Target, a PqqD family protein from Bacteroidia (possibly one domain of it): MRIKDGFVLRQIIGQYVVVGEGLSQVNFNKMLSLNESAAYLWKELQGKDFSVEDVTALLLDRYEVAEELASKDAAALCESWQKAGVLE

Starting design, a 66-residue minibinder: NNSSSYGKVTKAEMEEIARKIRRKIKNPGEAMEVIRFLMELAEEEGYSFKQLLDVADQIVEMVKAQ

The predicted pose of the binder on its target:
Amino acid sequence: MRIKDGFVLRQIIGQYVVVGEGLSQVNFNKMLSLNESAAYLWKELQGKDFSVEDVTALLLDRYEVAEELASKDAAALCESWQKAGVLE
Amino acid sequence: NNSSSYGKVTKAEMEEIARKIRRKIKNPGEAMEVIRFLMELAEEEGYSFKQLLDVADQIVEMVKAQ
Repeated sequence: MRIKDGFVLRQIIGQYVVVGEGLSQVNFNKMLSLNESAAYLWKELQGKDFSVEDVTALLLDRYEVAEELASKDAAALCESWQKAGVLE
Repeated sequence: NNSSSYGKVTKAEMEEIARKIRRKIKNPGEAMEVIRFLMELAEEEGYSFKQLLDVADQIVEMVKAQ
């Protein structure tokens, strides 16, 4: 899976947000708010093909969490980003 | 208003936007409320949404200073 082109992470009024800045914005949600860990993952994953395992590895590298929790959080994050329409 | 959107958002425009935010948004510290308002404003008044996001923090500071 891969982050679609035309979505940009910004920090605005202390909040991480992903906004669509492409030429055509008619057919998608215009913004997605991210917490600190999701923003970290977005920065690491943008421009790359990735799997849930790649997301899990990034979480394990950054945070002191059990592998099983990191895997569950990675799967949930990927599902959330798919539902938001930011993945292809 | 639309001709100023081709360059940069002026101080006078930011002050006008700040006044609109004070009237319409109860909590301008809520980033998502402010961003939604700026997105709608860009569509209605011909601003680039990117231009408004670039100055969003400044606009909110103007709201707080009033």

The site lay mostly on the target's strands and loops, where hydrophobic Ile12, Ile13, Val17, Val19 and Met31 sat among polar Arg10, Gln15, Glu21 and Asn29. The binder met it with helices 2 and 3. All structures and binding outcomes here were predicted by computation, and none was measured.

The first mutant combined Pro28→Gln, at a binder loop residue that grazed target Ile13, with Met39→Trp, at a helix 2 residue resting on target Met31. It ranked lower than the start and had no reliable pose. Either the bulky indole or a loosened loop could have been responsible.

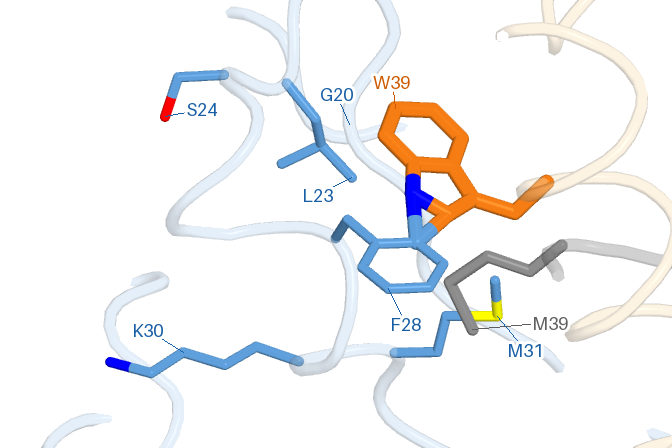
Met39→Trp near target Phe28 and Met31, with the old side chain gray, the new one orange and target residues blue. The close-ups each come from a single predicted structure, whose polar contacts are dashed; the text goes by what most predictions agree on, which may be fewer bonds.

Ala31→Ser changed a helix 2 residue lying against target Ile13 and Gln15. With it came Glu45→Tyr, which had no steady partner, and Lys50→Glu, at the fringe of target Arg10 and Glu21. This mutant ranked lower than the start and could not be placed confidently. A hydroxyl may have suited the snug spot less well than alanine's methyl.

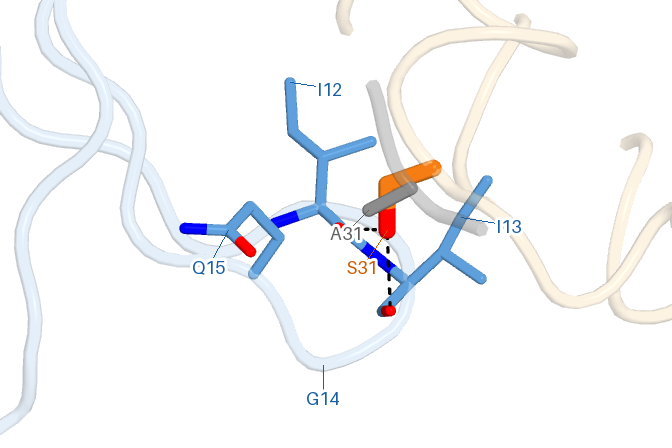
Ala31→Ser beside target Ile12, Ile13 and Gln15.

Next came Gly29→Ala, Met39→Leu and Glu43→Asp. The loop glycine had brushed target Ile13, the methionine had leaned on target Met31, and the helix 2 glutamate had made no lasting contact. The result ranked lower than the start, with a pose too uncertain to explain why.

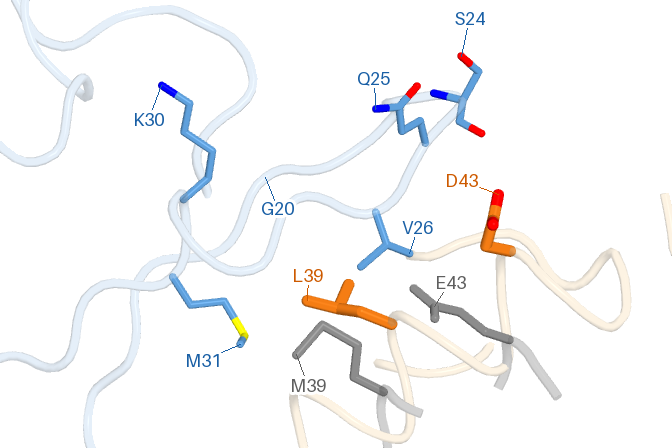
Met39→Leu and Glu43→Asp near target Val26, Lys30 and Met31.

Glu30→Asn altered a loop residue without a steady contact, and Ile35→Ser shortened a helix 2 side chain that had touched target Ile12, Val17 and Met31. The mutant ranked far higher and became the current lead. Ser35 kept only target Met31, Asn30 skimmed target Ile13 and Gln15, and binder Val34 left Ile13. However, the backbones of binder Gly29 and Ala31 now hydrogen-bonded to target Gln15, and Ala31 reached target Ile12. The start of helix 2 seemed to have settled closer, though neither edit could be credited alone.

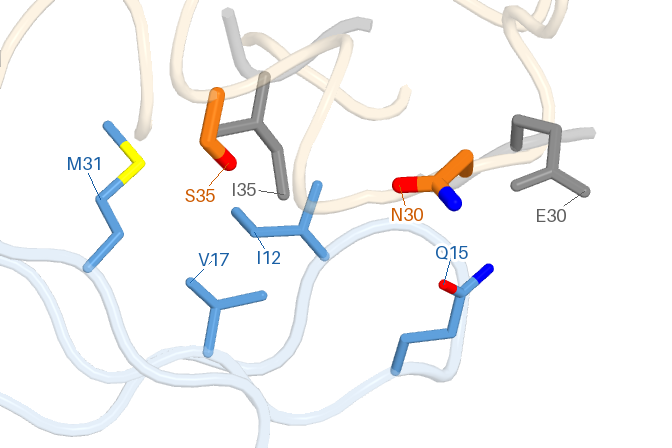
Ile35→Ser and Glu30→Asn with target Ile12, Gln15, Val17 and Met31.

On that background, Gly29→Ala was paired with Met39→Arg, at the residues bonded to target Gln15 and resting on target Met31, respectively. The ranking was about unchanged, and neither edit was kept. Ala29 preserved the backbone bond, while Arg39 lay against target Asn29 and Met31 and hydrogen-bonded to the Asn29 backbone. The contacts did not explain why this brought no gain.

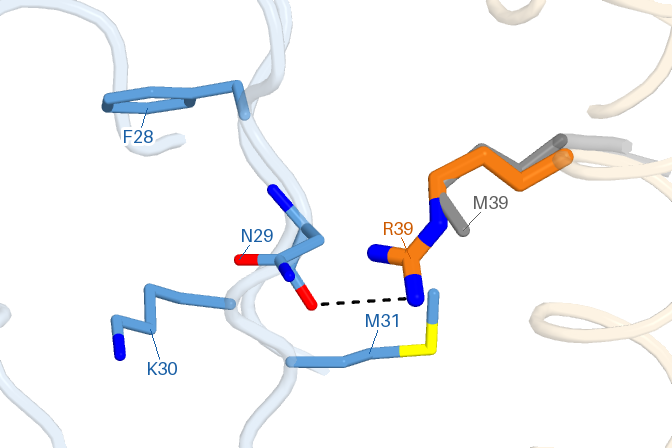
Met39→Arg beside target Phe28, Asn29 and Met31.

Ser35→Asn and Arg36→Tyr replaced two neighbors of target Met31, and Val60→Ala trimmed a helix 3 contact with target Ile13. The mutant ranked far lower than the current lead, and no dependable pose emerged. Crowding at Met31 or lost cover over Ile13 were both plausible causes.

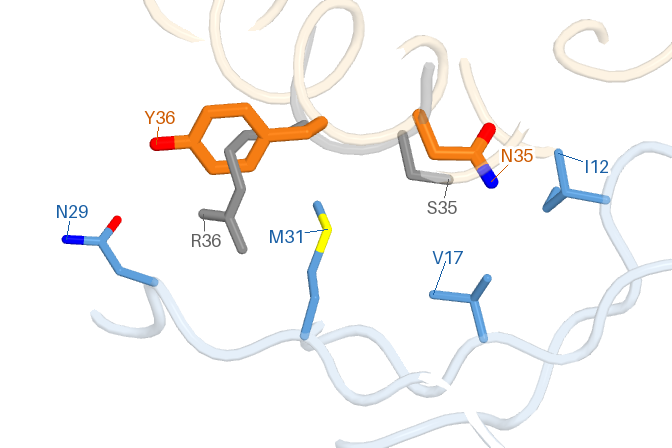
Arg36→Tyr and Ser35→Asn, laid onto the earlier design's pose, near target Val17, Asn29 and Met31.

Another mutant carried Asn30→Tyr, Ala31→Phe and Leu53→Lys. The asparagine had only skimmed the target, the alanine had nestled among target Ile12, Ile13 and Gln15, and the helix 3 leucine had touched target Arg10 and Val19. It ranked far lower. The binder took a different pose, with Tyr30 on target Ile13 and neither Phe31 nor Lys53 steadily engaged. Probably the ring could not fit alanine's space, and target Arg10 may have repelled the lysine.

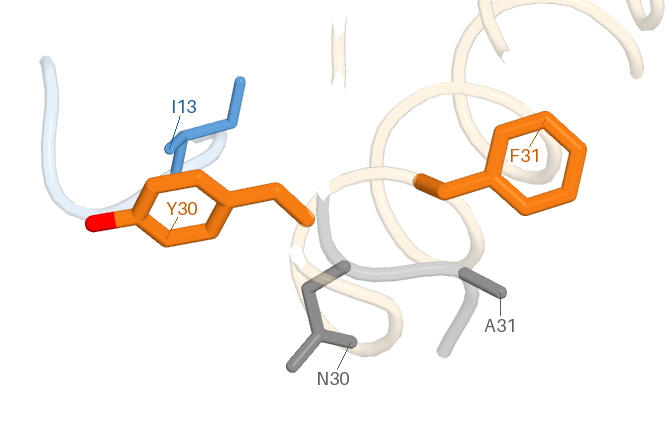
Ala31→Phe and Asn30→Tyr near target Ile13, with the old binder laid onto the new pose.

Ser35→Val, Met39→Arg and Glu43→Arg ran along one face of helix 2, where the first two positions had touched target Met31 and the third had no steady partner. Ranking higher, this mutant became the current lead, with Asn30 carried along. Val35 contacted target Ile12 and Met31, Arg39 lay on target Asn29 and Met31 and bonded to the Asn29 backbone, and Arg43 also hydrogen-bonded to Asn29. Binder Phe49 lost its contact with Met31. Since Arg39 had brought no gain alongside Ala29, the benefit probably needed valine's compact hydrophobic surface, the second arginine, or both.

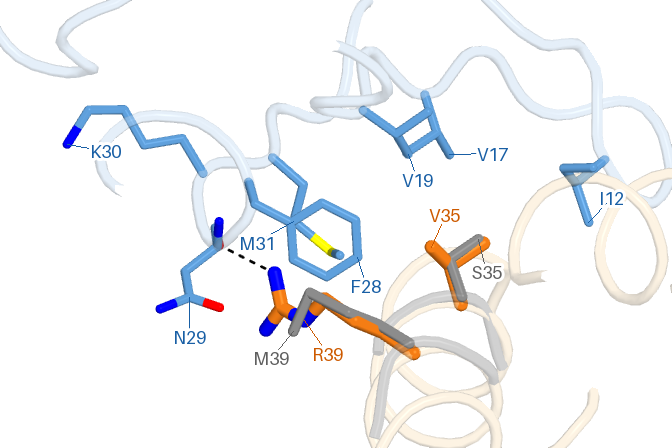
Met39→Arg and Ser35→Val with target Ile12, Asn29 and Met31.

In helix 3, Phe49→Leu and Leu53→Trp replaced residues resting on target Val19 and Arg10, respectively. The pair ranked far lower than the current lead. Leu49 moved to target Phe28, while Trp53 spread over target Arg10, Val19 and Glu21 and bonded to the target's Gly20 backbone. Binder Val35 lost target Ile12, suggesting that the new contacts came at the expense of helix 2's fit.

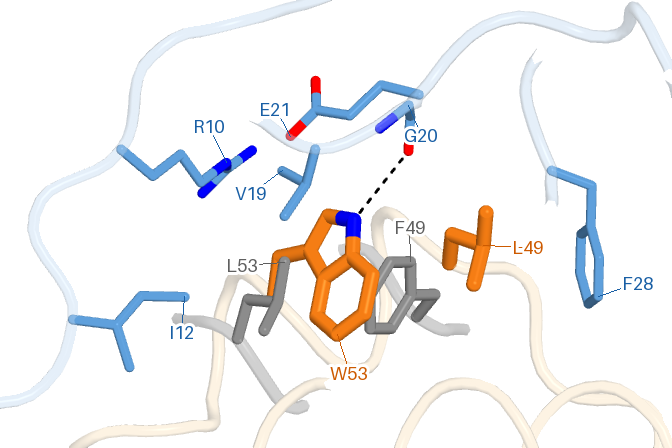
Leu53→Trp and Phe49→Leu with target Arg10, Val19, Glu21 and Phe28.

Met32→Glu changed a helix 2 residue spanning target Val17, Met31, Leu32 and Ser33. It came with Arg39→Met, at a partner of target Asn29, and Lys50→Glu, at a positive charge near target Arg10. The mutant ranked far lower. Glu32 retained only target Met31, Met39 hardly reached the target, and Glu50 lay against target Glu21. Lost packing and hydrogen bonding were likely costs, and the charge reversal merely exchanged one like-charge pairing for another.

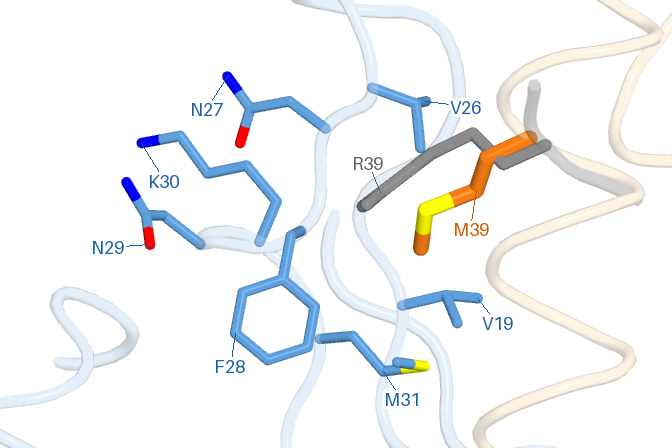
Arg39→Met near target Phe28, Asn29 and Met31.

Pro28→Leu, Arg43→Asn and Leu53→Glu altered, in turn, a glancing contact with target Ile13, a hydrogen bond to target Asn29 and packing against target Arg10. Together they ranked far lower and gave no trustworthy pose. Although glutamate could in principle pair with Arg10, it may have been poorly suited to the nearby hydrophobic strand.

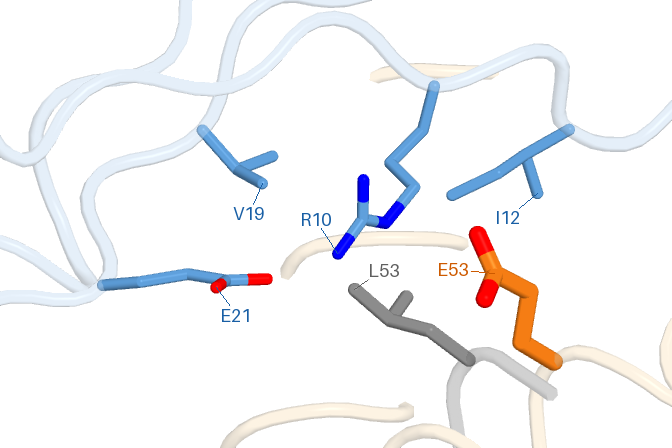
Leu53→Glu among target Arg10, Ile12, Val19 and Glu21.

Asn30→Gln and Ala31→Trp changed the stretch facing target Ile13 and Gln15, while Ala56→Lys replaced a helix 3 methyl resting on target Ile12. This mutant ranked far lower, with no settled placement. Both alanines probably occupied spaces too tight for large side chains.

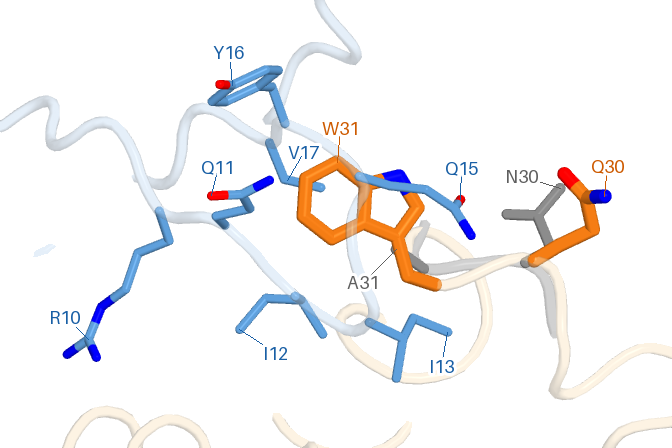
Ala31→Trp and Asn30→Gln, laid onto the earlier design's pose, near target Ile12, Ile13 and Gln15.

Ala31→Ser, at the contact with target Ile12, Ile13 and Gln15, was combined with Arg43→Glu, at a partner of target Asn29, and Val63→Ile, off the interface. The ranking was far lower. Ser31 bonded to the target's Ile12 backbone and binder Val34 regained target Ile13, but Glu43 only grazed target Phe28 and Ile63 remained unengaged. Binder Gly29, Met32 and Arg39 lost target Gln15, Leu32 and Met31, respectively, so losses along the helix apparently outweighed the new bond.

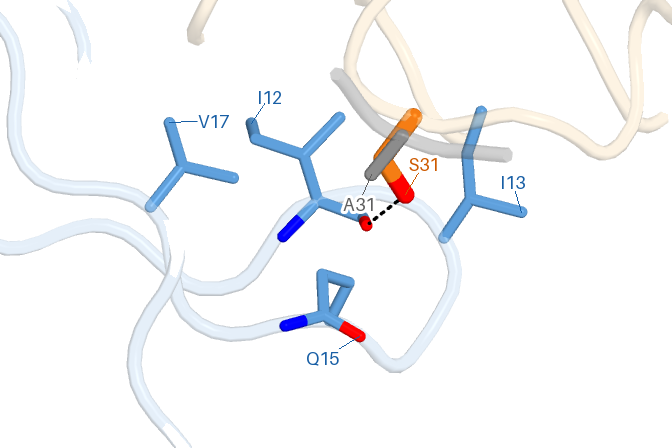
Ala31→Ser with target Ile12, Ile13, Gln15 and Val17.

Val35→Lys, Arg39→Lys and Leu53→Gly replaced residues that had together covered target Ile12, Met31, Asn29 and Arg10. The mutant ranked far lower, and its pose was unresolved. A charge facing hydrophobic Ile12 and Met31 would be costly to bury, and glycine may have both removed packing and weakened helix 3.

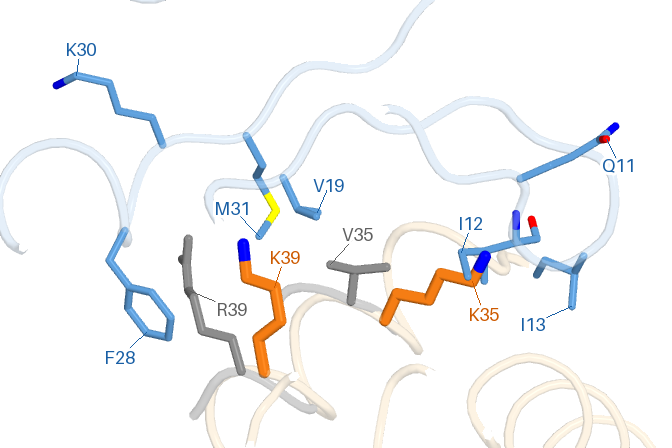
Arg39→Lys and Val35→Lys, laid onto the earlier design's pose, near target Ile12, Phe28 and Met31.

Val35→Ile added one carbon against target Ile12 and Met31, and Arg39→Lys kept the charge of the residue bonded to target Asn29. The combination ranked far lower. Ile35 added target Val17 and Lys39 bonded to the target's Phe28 backbone instead, while binder Met32 lost target Leu32 and binder Arg43 lost Asn29. Lysine may have been unable to replace arginine's broad hydrogen-bonding group, or isoleucine, also present in the start, may have held the helix slightly away.

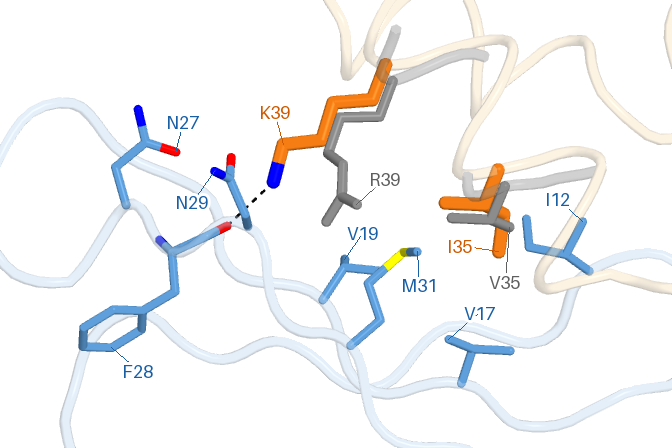
Arg39→Lys and Val35→Ile with target Val17, Phe28, Asn29 and Met31.

Met32→Arg, Arg39→Glu and Phe49→Ile changed the broad contact around target Val17 and Met31, the bond to target Asn29 and the packing on target Val19. This mutant ranked far lower. Arg32 bonded to the target's Met31 backbone but no longer covered target Val17 or Leu32, Glu39 made only faint contact, and Ile49 shifted to target Gln25. Binder Arg36 and Arg43 also lost their partners, suggesting that much of helix 2 had loosened.

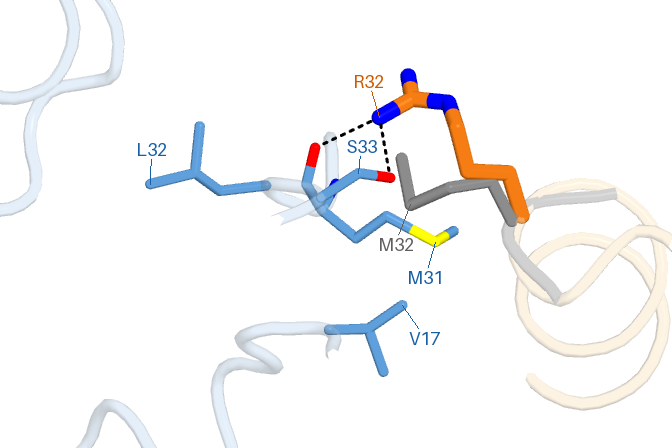
Met32→Arg beside target Val17, Met31, Leu32 and Ser33.

Arg43→Ser, at a partner of target Asn29, accompanied two helix 3 edits: Asp54→Pro, at the salt bridge to target Arg10, and Asp57→Ser, at a hydrogen bond to the target's Ile13 backbone. The result ranked far lower. Ser57 kept its bond, but the salt bridge vanished, Ser43 had no steady contact, and binder Arg39 switched from target Asn29 to Gly20. Proline may also have distorted the helix.

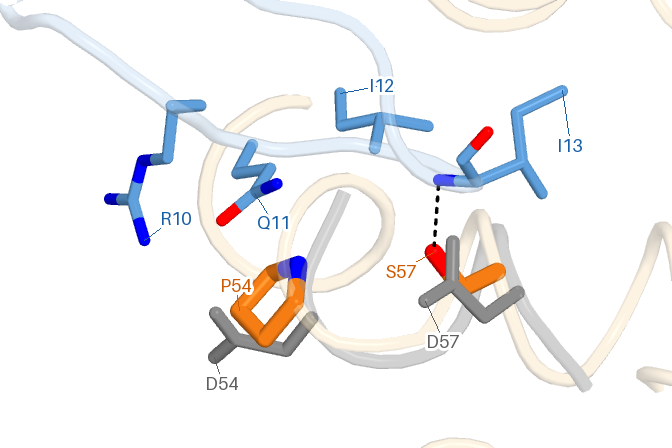
Asp57→Ser and Asp54→Pro near target Arg10, Ile12 and Ile13.

Arg39→Gln, Leu53→Met and Ala56→Phe replaced partners of target Asn29, Arg10 and Ile12, respectively. The mutant ranked far lower and lacked a credible pose. As with lysine earlier, bulk at binder position 56 was a likely but unisolated cause.

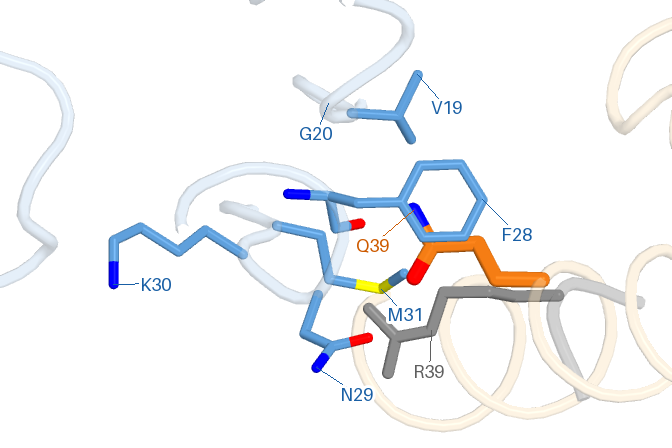
Arg39→Gln, laid onto the earlier design's pose, near target Phe28, Asn29 and Met31.

Met32→Arg, at the residue spanning target Val17, Met31, Leu32 and Ser33, was paired with Asp54→Glu, which lengthened the partner of target Arg10. These edits ranked far lower. Arg32 touched target Met31 and bonded to Ser33, but Glu54 formed no salt bridge, and binder Arg36 and Arg39 both left Met31. Arg39 also lost its bond to target Asn29. Methionine's nonpolar reach and aspartate's length may both have mattered.

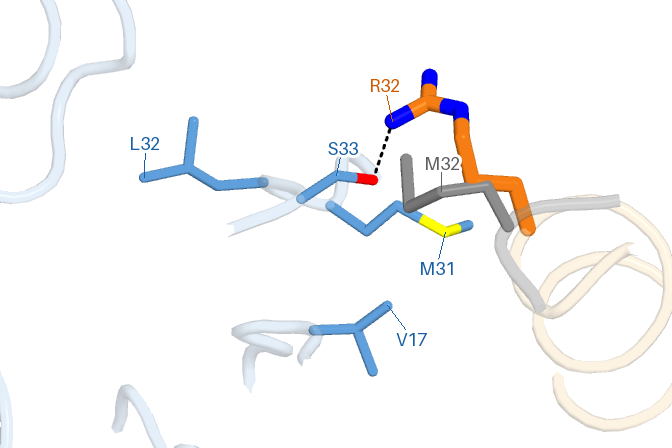
Met32→Arg with target Val17, Met31, Leu32 and Ser33.

The best design overall was the eighth mutant, which differed from the start by Glu30→Asn, Ile35→Val, Met39→Arg and Glu43→Arg. It ranked far higher than the start and had a confidently predicted interface.

Final design: NNSSSYGKVTKAEMEEIARKIRRKIKNPGNAMEVVRFLRELAREEGYSFKQLLDVADQIVEMVKAQ

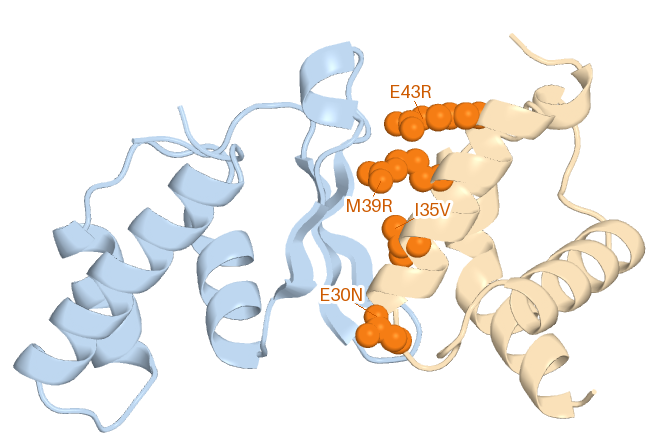
The whole final complex, with the target pale blue, the binder pale orange and side chains that differ from the start as orange spheres.

The predictions favored a close, compact hydrophobic center bordered by hydrogen bonds, although every mutant carried several edits, so single-position preferences remained inferences. On binder helix 2, that meant a tiny Ala31 against target Ile12 and Ile13, with its backbone and that of binder Gly29 bonded to target Gln15. It also meant a flexible, nonpolar Met32 across target Val17 and Met31, a modestly sized Val35, and Arg36 resting on Met31. Farther along, the long side chains of binder Arg39 and Arg43 donated hydrogen bonds to target Asn29.

On binder helix 3, the favored set was Phe49 on target Val19, Leu53 and a short, acidic Asp54 at target Arg10, a small Ala56 on target Ile12, and Asp57 and Val60 at target Ile13. The predictions disfavored mutants with bulk at binder positions 31 or 56, charge at 32, 35 or 53, glycine or proline in the middle of helix 3, or replacements for either of the paired arginines. New contacts generally did not help when they displaced those already made by helix 2.